# Mutating a nanobody against a ChsH2 OB-fold protein

The target, a ChsH2 C-terminal OB-fold domain-containing protein from Terriglobia: MTGTVYTETTIYSPPEAFAGEAPYQLAIIHLDSGIRLTARIHGDPVRIGDRVALDEVHNSIHYFRKANLEVSHEHDPPRD

The starting nanobody (VHH): EVQLVESGGGLVQAGGSLRLSCAASGFTISNANATWYRQAPGKEREWVAAIDPDGKTNYADSVKGRFTISRDNSKNTVYLQMNSLKPEDTAVYYCNVIVVLSDGRLGEYWGQGTQVTVSS

Here is the predicted structure of the unmutated complex.
């Protein structure tokens, strides 16, 4: 599952009950399928226009990371 | 003012039902990702249910078939219908919403939580 970062925002100050999770980067991913998906970012921060791939799904949160460009088909399969 | 307000918690007997509400003001939830979490005393926060912008729902195995997450765009509110409640459902329930803001950036909002207590 791959796509392009449509927009992103880094969260520094979540509610106190969740402070141990900060900072984290949120993103909207424009999937190659045409669907927009809200995700968190694992690894290096992303910017608008970066290519990203699904890393994992945890508690219905999709986590994406920067994709190294690979030789792949137009119809990339889901990683799960 | 931007707000996310949970309500609908309370004390209920086992086997009973509650509907939690997560009402948003100052922003629109029609294209938001919404997630319910819960946390019992001394335990880690547990994911419960989620609804994405397309209306696709997902549930934790522990609540599947008993809980239903939904969204009413006309009321700008996300709901969690909880049926067949058990004492182990006792927790503070938190609503999380992620939305695209008018400037194209993302907002993440949390409610302060609503207590659900299920008595045997």
């Amino acid at each position: 599952m791959t796509g392009t970062v449509y927009t992103e925002t880094t969260i520094y100050s979540p509610p106190e009950a969740f402070a141990g999770e900060a900072p984290y980067q949120l993103a909207i991913i424009h999937l190659d399928s045409g669907i927009r998906l809200t995700a968190r970012i694992h690894g290096d921060p992303v910017r608008i226009g970066d290519r990203v791939a699904l890393d994992e799904v945890h508690n219905s949160i999709h986590y994406f990371r920067k994709a190294n460009l690979e030789v792949s088909h137009e119809h990339d399969p889901p990683r799960d | 003012e931007v707000q996310l307000v949970e309500s609908g918690g309370g004390l209920v007997q086992a086997g009973g039902s509650l509907r939690l509400s997560c009402a948003a003001s100052g922003f629109t939830i029609s294209n938001a990702n919404a997630t319910w979490y819960r946390q019992a005393p001394g335990k880690e926060r547990e994911w419960v249910a989620a609804i994405d912008p397309d209306g696709k729902t997902n549930y934790a195995d522990s609540v599947k078939g008993r809980f239903t997450i939904s969204r009413d765009n006309s009321k700008n509110t996300v709901y969690l219908q909880m049926n067949s409640l058990k004492p182990e459902d006792t927790a503070v329930y938190y609503c999380n919403v992620i939305v695209v803001l008018s400037d194209g950036r993302l907002g993440e909002y949390w409610g302060q939580g609503t207590q659900v207590t299920v008595s045997s």

The site is mostly β-strand, bordered by loops. At the start, the binder's CDR3 lies against target Thr7, Thr9, Tyr24 and Leu26 through Ile28, and shares target Thr38 with CDR1. The framework covers the target's loop residues Pro15, Phe18, Asn59 and Ser60.

All structures and binding effects here are computed, not measured. Each design is built on and compared with the working design, meaning the best so far. Mutations are always in the binder, and numbering is sequential along each chain rather than by an antibody scheme.

## Lys56 to Ile

Lys56, in CDR2, has no steady target contact. The Ile variant's predicted affinity decreases, so the mutation is dropped. The model cannot place this variant reliably, and the contacts offer no explanation.

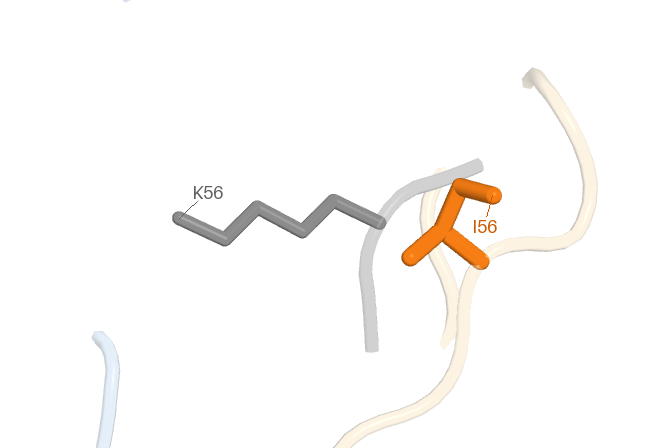
Lys56 to Ile, with the old side chain gray and the new one orange; target residues, blue in the close-ups, are too distant to be drawn here. These views use one predicted model apiece and draw its polar contacts as dashes; the text goes by what most predictions agree on, which may be fewer bonds.

## Asn33 to Leu and Ile98 to Leu

Asn33 in CDR1 hydrogen-bonds to and rests against target Thr38, while Ile98 in CDR3 touches target Leu26 and Thr38. Against the working design, this variant's predicted binding is judged worse, and neither mutation is kept. No dependable pose emerges. Both changes disturb the surroundings of Thr38, and either could be responsible.

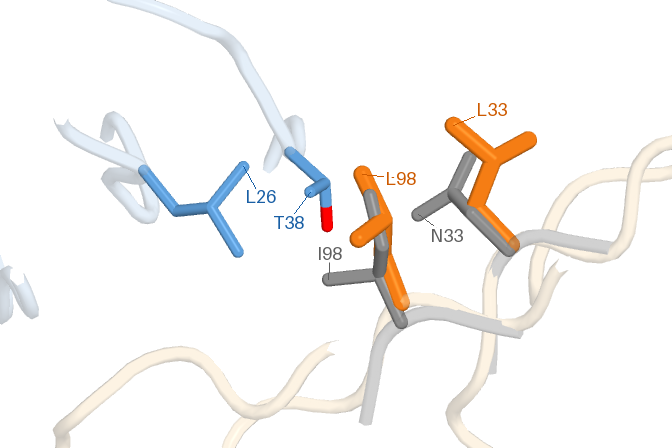
Asn33 to Leu and Ile98 to Leu, laid onto the earlier pose, with target Leu26 and Thr38.

## Asn33 to Leu and Glu108 to Asp

Asn33 is the partner of target Thr38, and Glu108 in CDR3 hydrogen-bonds to target Tyr24 and lies against it and Leu26. Upon these mutations, the complex is predicted to form less readily, and both are discarded. The pose is again uncertain. Leu cannot make Asn's side-chain hydrogen bond and Asp may fall short of Tyr24, but the effects cannot be separated.

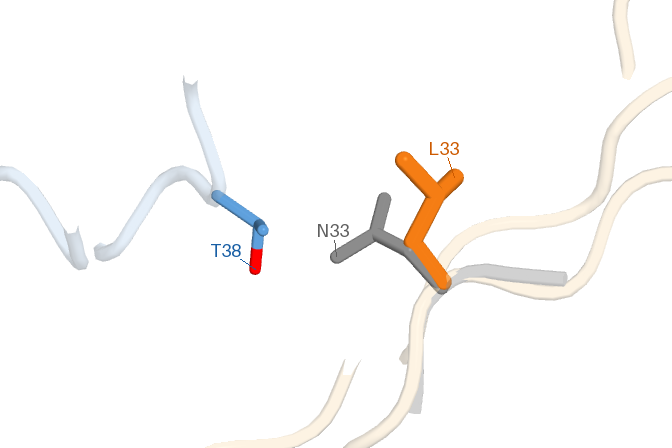
Asn33 to Leu, laid onto the earlier pose, with target Thr38.

## Leu106 to Tyr and Glu108 to Ile

Leu106 in CDR3 nestles among target Thr7, Leu26, Ala27 and Ile28, with a backbone hydrogen bond to Thr9. Glu108 contacts target Tyr24 and Leu26. The variant's computed affinity decreases, leaving the starting sequence in place. Without a trustworthy pose, we can only guess that Tyr fits Leu's space poorly or that Glu's hydrogen bond is missed.

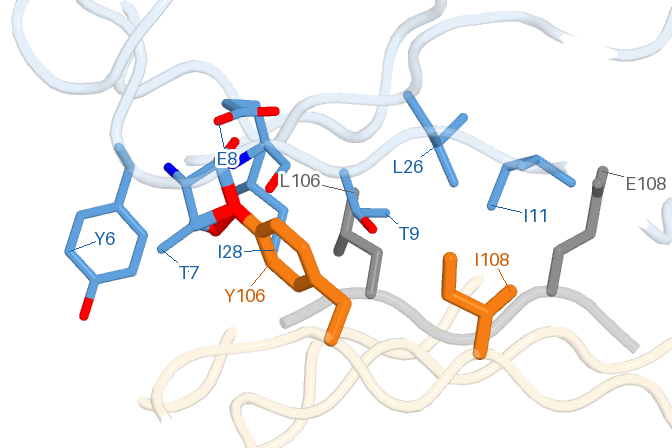
Leu106 to Tyr and Glu108 to Ile, with target Tyr6 through Thr9, Ile11, Leu26 and Ile28.

## Asn58 to Leu

Asn58, in CDR2, makes no lasting contact with the target. The variant's modelled binding is judged better, and it becomes the working design.

Leu58 reaches target Leu37. Binder Tyr37, Trp47 and Asp52 also pick up target Ser60, His62 and Ile35, respectively, while binder Arg45 loses its salt bridge to target Glu21. The new hydrophobic contact probably helps seat CDR2, with adjustments spreading across the interface.

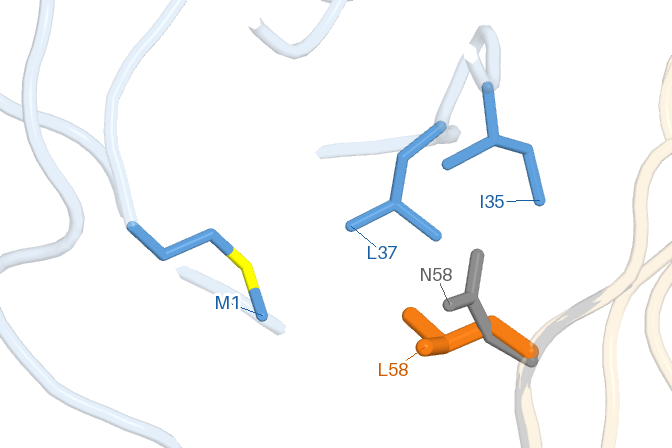
Asn58 to Leu, with the old binder laid onto the new pose, beside target Met1, Ile35 and Leu37.

## Val100 to Ile

Val100 in CDR3 only grazes target Thr7 and Ile28. With Ile there, the complex is expected to form about as readily, so Val stays. Ile100 makes fuller contact with both residues and adds target Tyr6. This spot seems to accept an extra carbon without rewarding it.

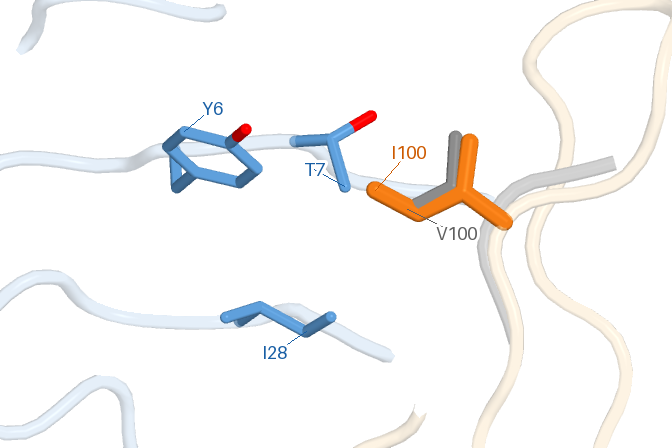
Val100 to Ile, with target Tyr6, Thr7 and Ile28.

## Ile98 to Val

In the current pose, Ile98 sits against target Ile28 and Thr38. The Val variant's predicted affinity increases greatly, and the mutation is carried forward.

Despite being smaller, Val98 keeps both contacts and adds target Leu26, while binder Asn33 regains its hydrogen bond to Thr38. Val retains Ile's β-branched shape with one carbon fewer, which likely lets the binder settle more snugly onto the strands.

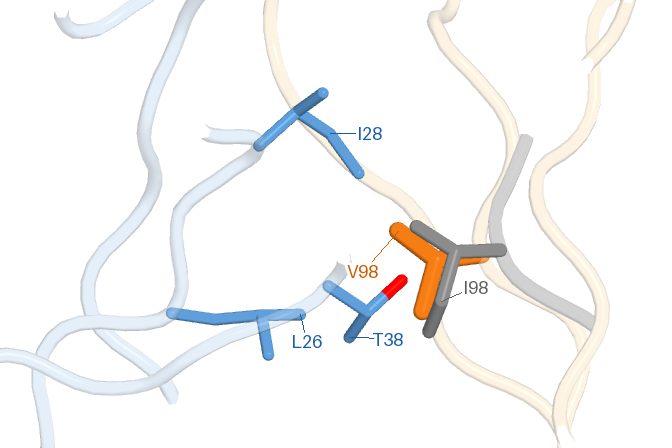
Ile98 to Val, with target Leu26, Ile28 and Thr38.

## Asn33 to Val and Gly107 to Leu

Asn33 now touches target Ile28 and hydrogen-bonds to Thr38 and the backbone of Arg36. Gly107 in CDR3 has no steady partner. Predicted binding is judged better, so both mutations enter the working design.

Val33 trades the hydrogen bonds for packing against target Ile28, Arg36 and Leu37. Binder Trp47 gains target Leu37, and Val98 loses target Leu26. A compact hydrophobic group plausibly suits this largely nonpolar patch. Leu107 stays clear of the target but could affect the loop's shape, so neither mutation can take sole credit.

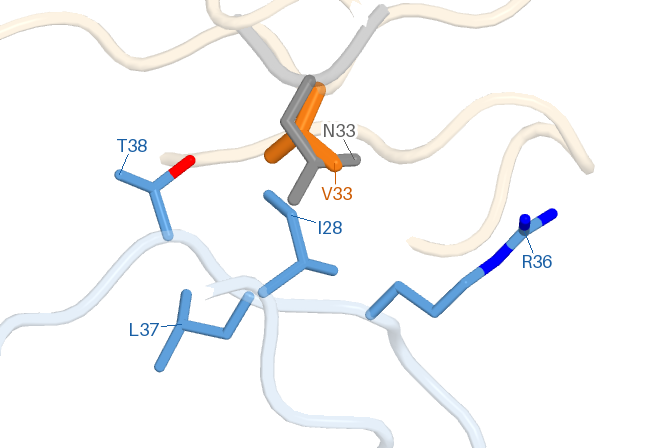
Asn33 to Val, with target Ile28, Arg36, Leu37 and Thr38.

## Thr35 to His

Thr35 in CDR1 just brushes target Thr38. Upon mutation to His, the complex is predicted to form far less readily, and Thr is retained.

His35 presses against target Leu37 and Thr38 and hydrogen-bonds to Thr38, including its backbone, but binder Trp47 loses Leu37. The ring may wedge into a space too small for it, costing more than its new bonds return.

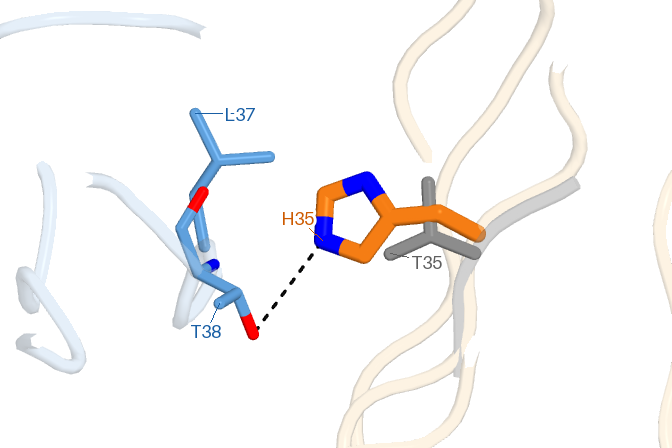
Thr35 to His, with target Leu37 and Thr38.

## Asp52 to Glu and Gly104 to Arg

Asp52 in CDR2 lies against target Ile35 and Arg36 and hydrogen-bonds to the Arg36 backbone. Gly104 in CDR3 makes a backbone hydrogen bond to target Thr7. The variant's computed affinity decreases sharply, and both mutations are dropped.

Those contacts survive, Glu52 adds a salt bridge to Arg36, and Arg104 reaches target Ile48. Elsewhere, binder Arg45 loses a hydrogen bond to target Ser60, and Lys56 swaps packing on target Gly34 for a bond to its backbone. The contacts do not explain so large a drop, though Glu's length or the loss of Gly's flexibility could strain the fit.

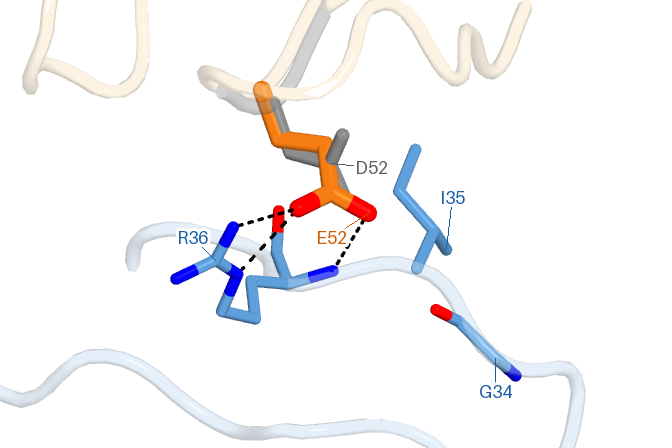
Asp52 to Glu, with target Gly34, Ile35 and Arg36.

## Leu58 to Ser and Leu106 to Ala

Leu58 covers target Leu37. Leu106 contacts target Thr7, Glu8 and Leu26 through Ile28, with its backbone bonded to Thr9. Modelled binding is judged far worse, so both leucines stay.

Ser58 merely skims target Ile35, and Ala106 touches only Thr9. Binder Arg45 also loses its hydrogen bond to target Ser60, and Trp47 its packing there. Stripping two hydrophobic anchors is the likely cause, though their shares are unknown.

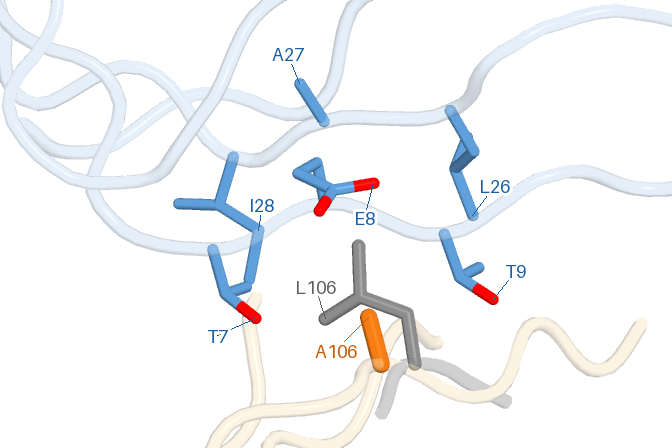
Leu106 to Ala, with target Thr7 through Thr9 and Leu26 through Ile28.

## Asp52 to Gln

Asp52 holds target Ile35 and Arg36, including the latter's backbone. With Gln, the complex is expected to form much less readily, and the working design is unchanged. No reliable pose is found. Gln is neutral and, like Glu, longer than Asp, so it may be poorly placed to make the backbone hydrogen bond without strain.

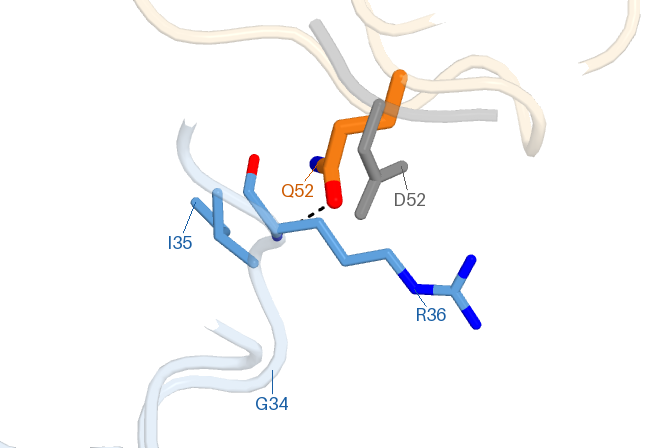
Asp52 to Gln, with target Gly34, Ile35 and Arg36.

## Val33 to Leu

Val33 fits against target Ile28, Arg36 and Leu37. The Leu variant's predicted affinity decreases steeply, so Val remains.

Leu33 touches the same residues, but binder Trp47 loses target Leu37. Being hydrophobic is apparently not enough here, and the longer side chain may prop the surfaces apart. That would also fit the earlier designs containing Leu33.

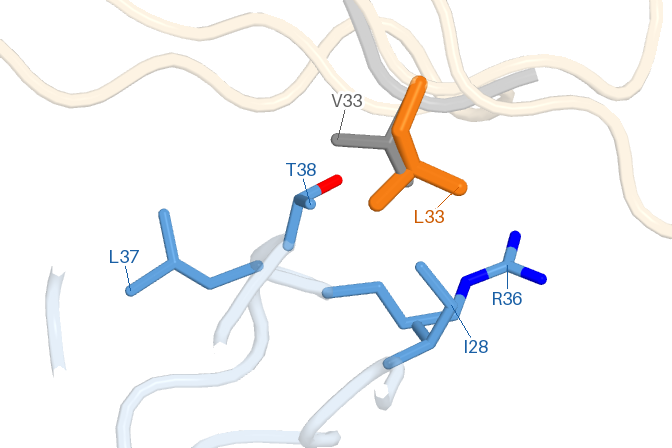
Val33 to Leu, with target Ile28, Arg36, Leu37 and Thr38.

## Thr57 to Ile and Arg105 to Leu

Thr57 in CDR2 has only a glancing contact with target Ile35, as does Arg105 in CDR3 with target Thr9. Computed binding is judged about equivalent, and the mutations are not adopted. Both replacements remain marginal, and binder Leu58 slips off target Leu37. Hydrophobic groups probably offer little where so little of them is buried.

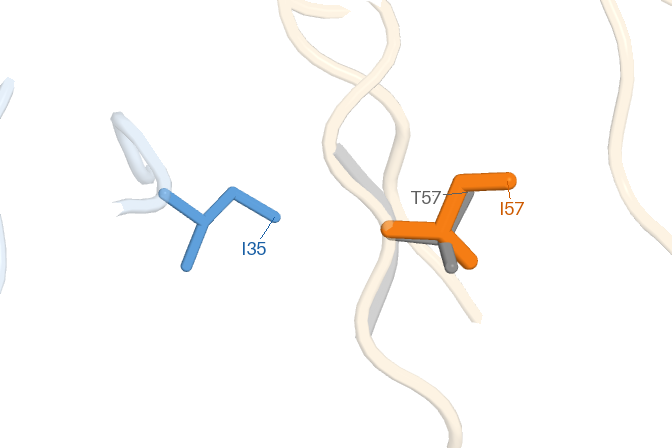
Thr57 to Ile, with target Ile35.

## Val33 to Asp and Ala50 to Phe

Val33 contacts target Ile28, Arg36 and Leu37, while Ala50 in CDR2 scarcely reaches target Ile35 and Leu37. Upon these mutations, the complex is predicted to form far less readily, and neither is kept.

Asp33 forms a salt bridge with Arg36 and touches Thr38, but leaves Ile28 and Leu37. Phe50 spreads over target Ile35 through Leu37, while binder Trp47 loses Leu37 and Asp52 loses Ile35. The framework's hydrogen bonds around target Ser60 also rearrange. A charge beside a nonpolar patch, crowding by the ring, or both could be to blame.

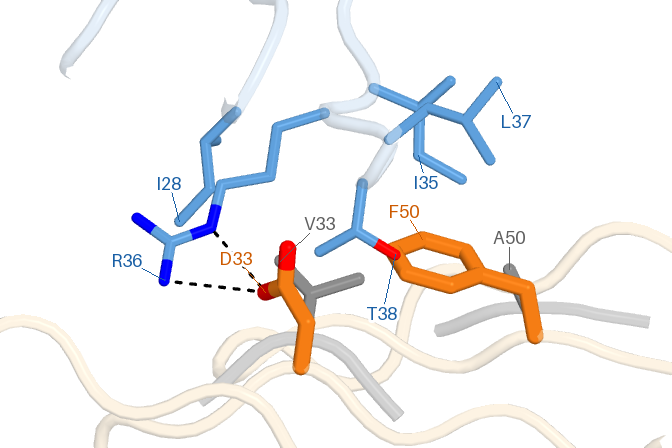
Val33 to Asp and Ala50 to Phe, with target Ile28 and Ile35 through Thr38.

## Val33 to Tyr

This design changes only Val33, the neighbor of target Ile28, Arg36 and Leu37. The variant's modelled affinity decreases greatly, so it is set aside.

Tyr33 keeps Ile28 and Arg36 and hydrogen-bonds to the latter, but gives up Leu37. Binder Trp47 loses Leu37 too, Pro53 loses Arg36, and Val98 shifts from target Ile28 to Leu26. As with Leu, excess bulk appears to dislodge neighboring contacts.

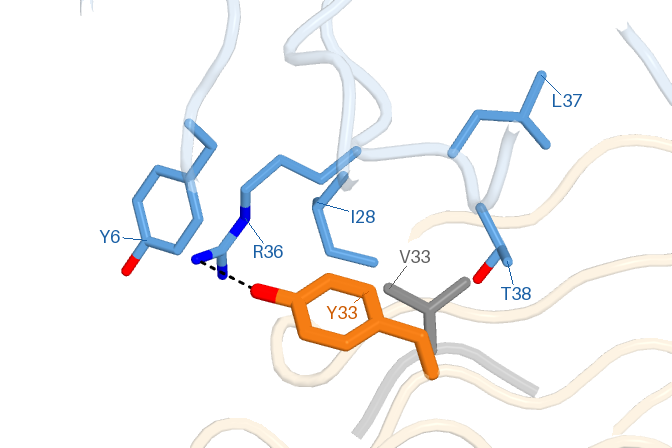
Val33 to Tyr, with target Tyr6, Ile28 and Arg36 through Thr38.

## Asp52 to Leu

Asp52 rests on target Ile35 and Arg36 and bonds to the Arg36 backbone. The Leu variant's predicted binding is judged far worse, and Asp stays. The model finds no convincing placement. Leu resembles Asp in shape but its side chain cannot hydrogen-bond. Together with Gln and Glu, this suggests that both short reach and polar chemistry matter.

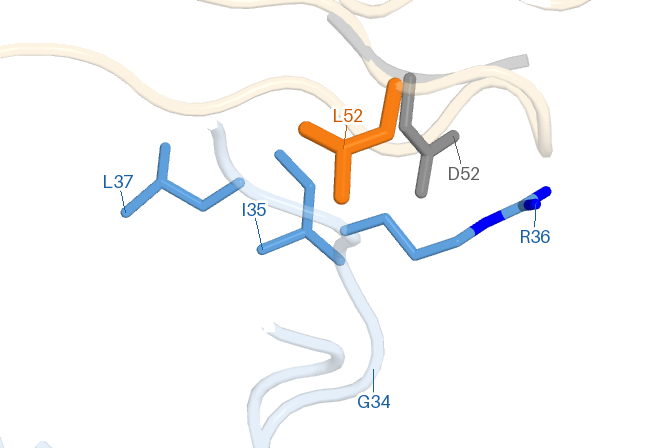
Asp52 to Leu, laid onto the earlier pose, with target Gly34 through Leu37.

## Asn96 to Glu

Asn96 in CDR3 makes only faint contact with target Thr38. With Glu, the complex is expected to form about as readily, so the working design keeps Asn. Glu96 is just as loosely engaged, which probably explains why the added length and charge matter little.

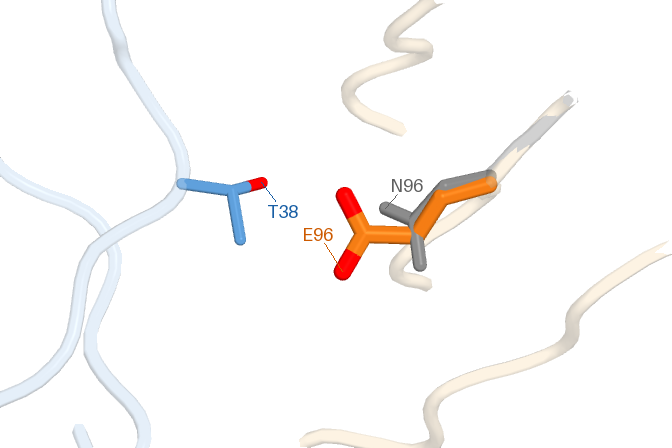
Asn96 to Glu, with target Thr38.

## Leu106 to Ile

Leu106 spans target Thr7, Glu8 and Leu26 through Ile28, and its backbone bonds to Thr9. The Ile variant's computed affinity decreases sharply, and Leu is retained.

Ile106 touches Thr7 through Thr9 and Leu26, but loses Ala27, Ile28 and the backbone hydrogen bond. The two side chains are isomers, so shape is the likely issue: branching next to the backbone seems to spoil both the reach and the backbone pairing.

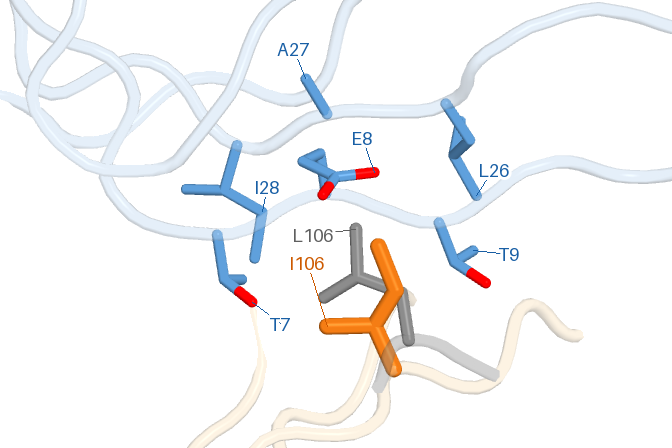
Leu106 to Ile, with target Thr7 through Thr9 and Leu26 through Ile28.

## What this target wants from a binder

The best design overall carries Asn33 to Val, Asn58 to Leu, Ile98 to Val and Gly107 to Leu. It is predicted to bind far better than the starting nanobody, with a confidently modelled interface.

Its sequence: EVQLVESGGGLVQAGGSLRLSCAASGFTISNAVATWYRQAPGKEREWVAAIDPDGKTLYADSVKGRFTISRDNSKNTVYLQMNSLKPEDTAVYYCNVVVVLSDGRLLEYWGQGTQVTVSS

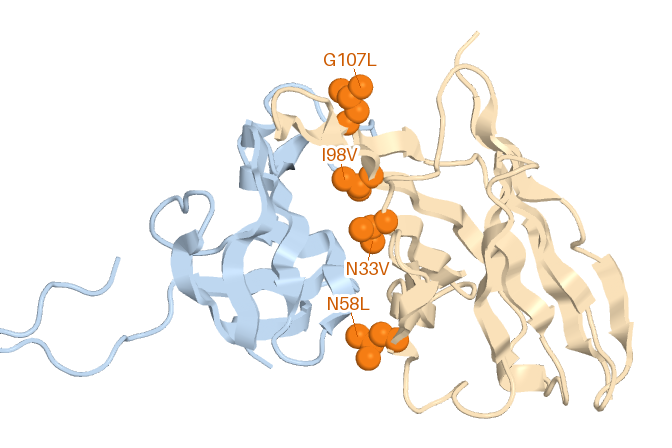
The whole final complex, with the target pale blue, the binder pale orange and the side chains that differ from the start as orange spheres.

The predictions favor hydrophobic side chains of closely matched size over the target's strands. That means compact Val at binder positions 33 and 98 around target Ile28, Leu at 58 against target Leu37, and Leu at 106 between the Thr7 and Leu26 strands. Backbone hydrogen bonds from binder Gly104 and Leu106 tie CDR3 to target Thr7 and Thr9.

In CDR2, they favor short, polar Asp52 at the backbone of target Arg36, whose side chain forms a salt bridge with binder Asp54. The framework completes the modelled interface, with binder Tyr37, Arg45 and Trp47 around target Ser60, and Trp110 on target Pro15 and Phe18.

The predictions disfavor larger residues at binder positions 33 and 35, the tested replacements for Asp52, and Ile at 106 or 56. Positions 57, 96, 100 and 105 tolerate the changes tried, without benefit. Be wary of adding a hydrogen bond or salt bridge at the expense of fit, since several designs gain one and are still predicted to bind far worse.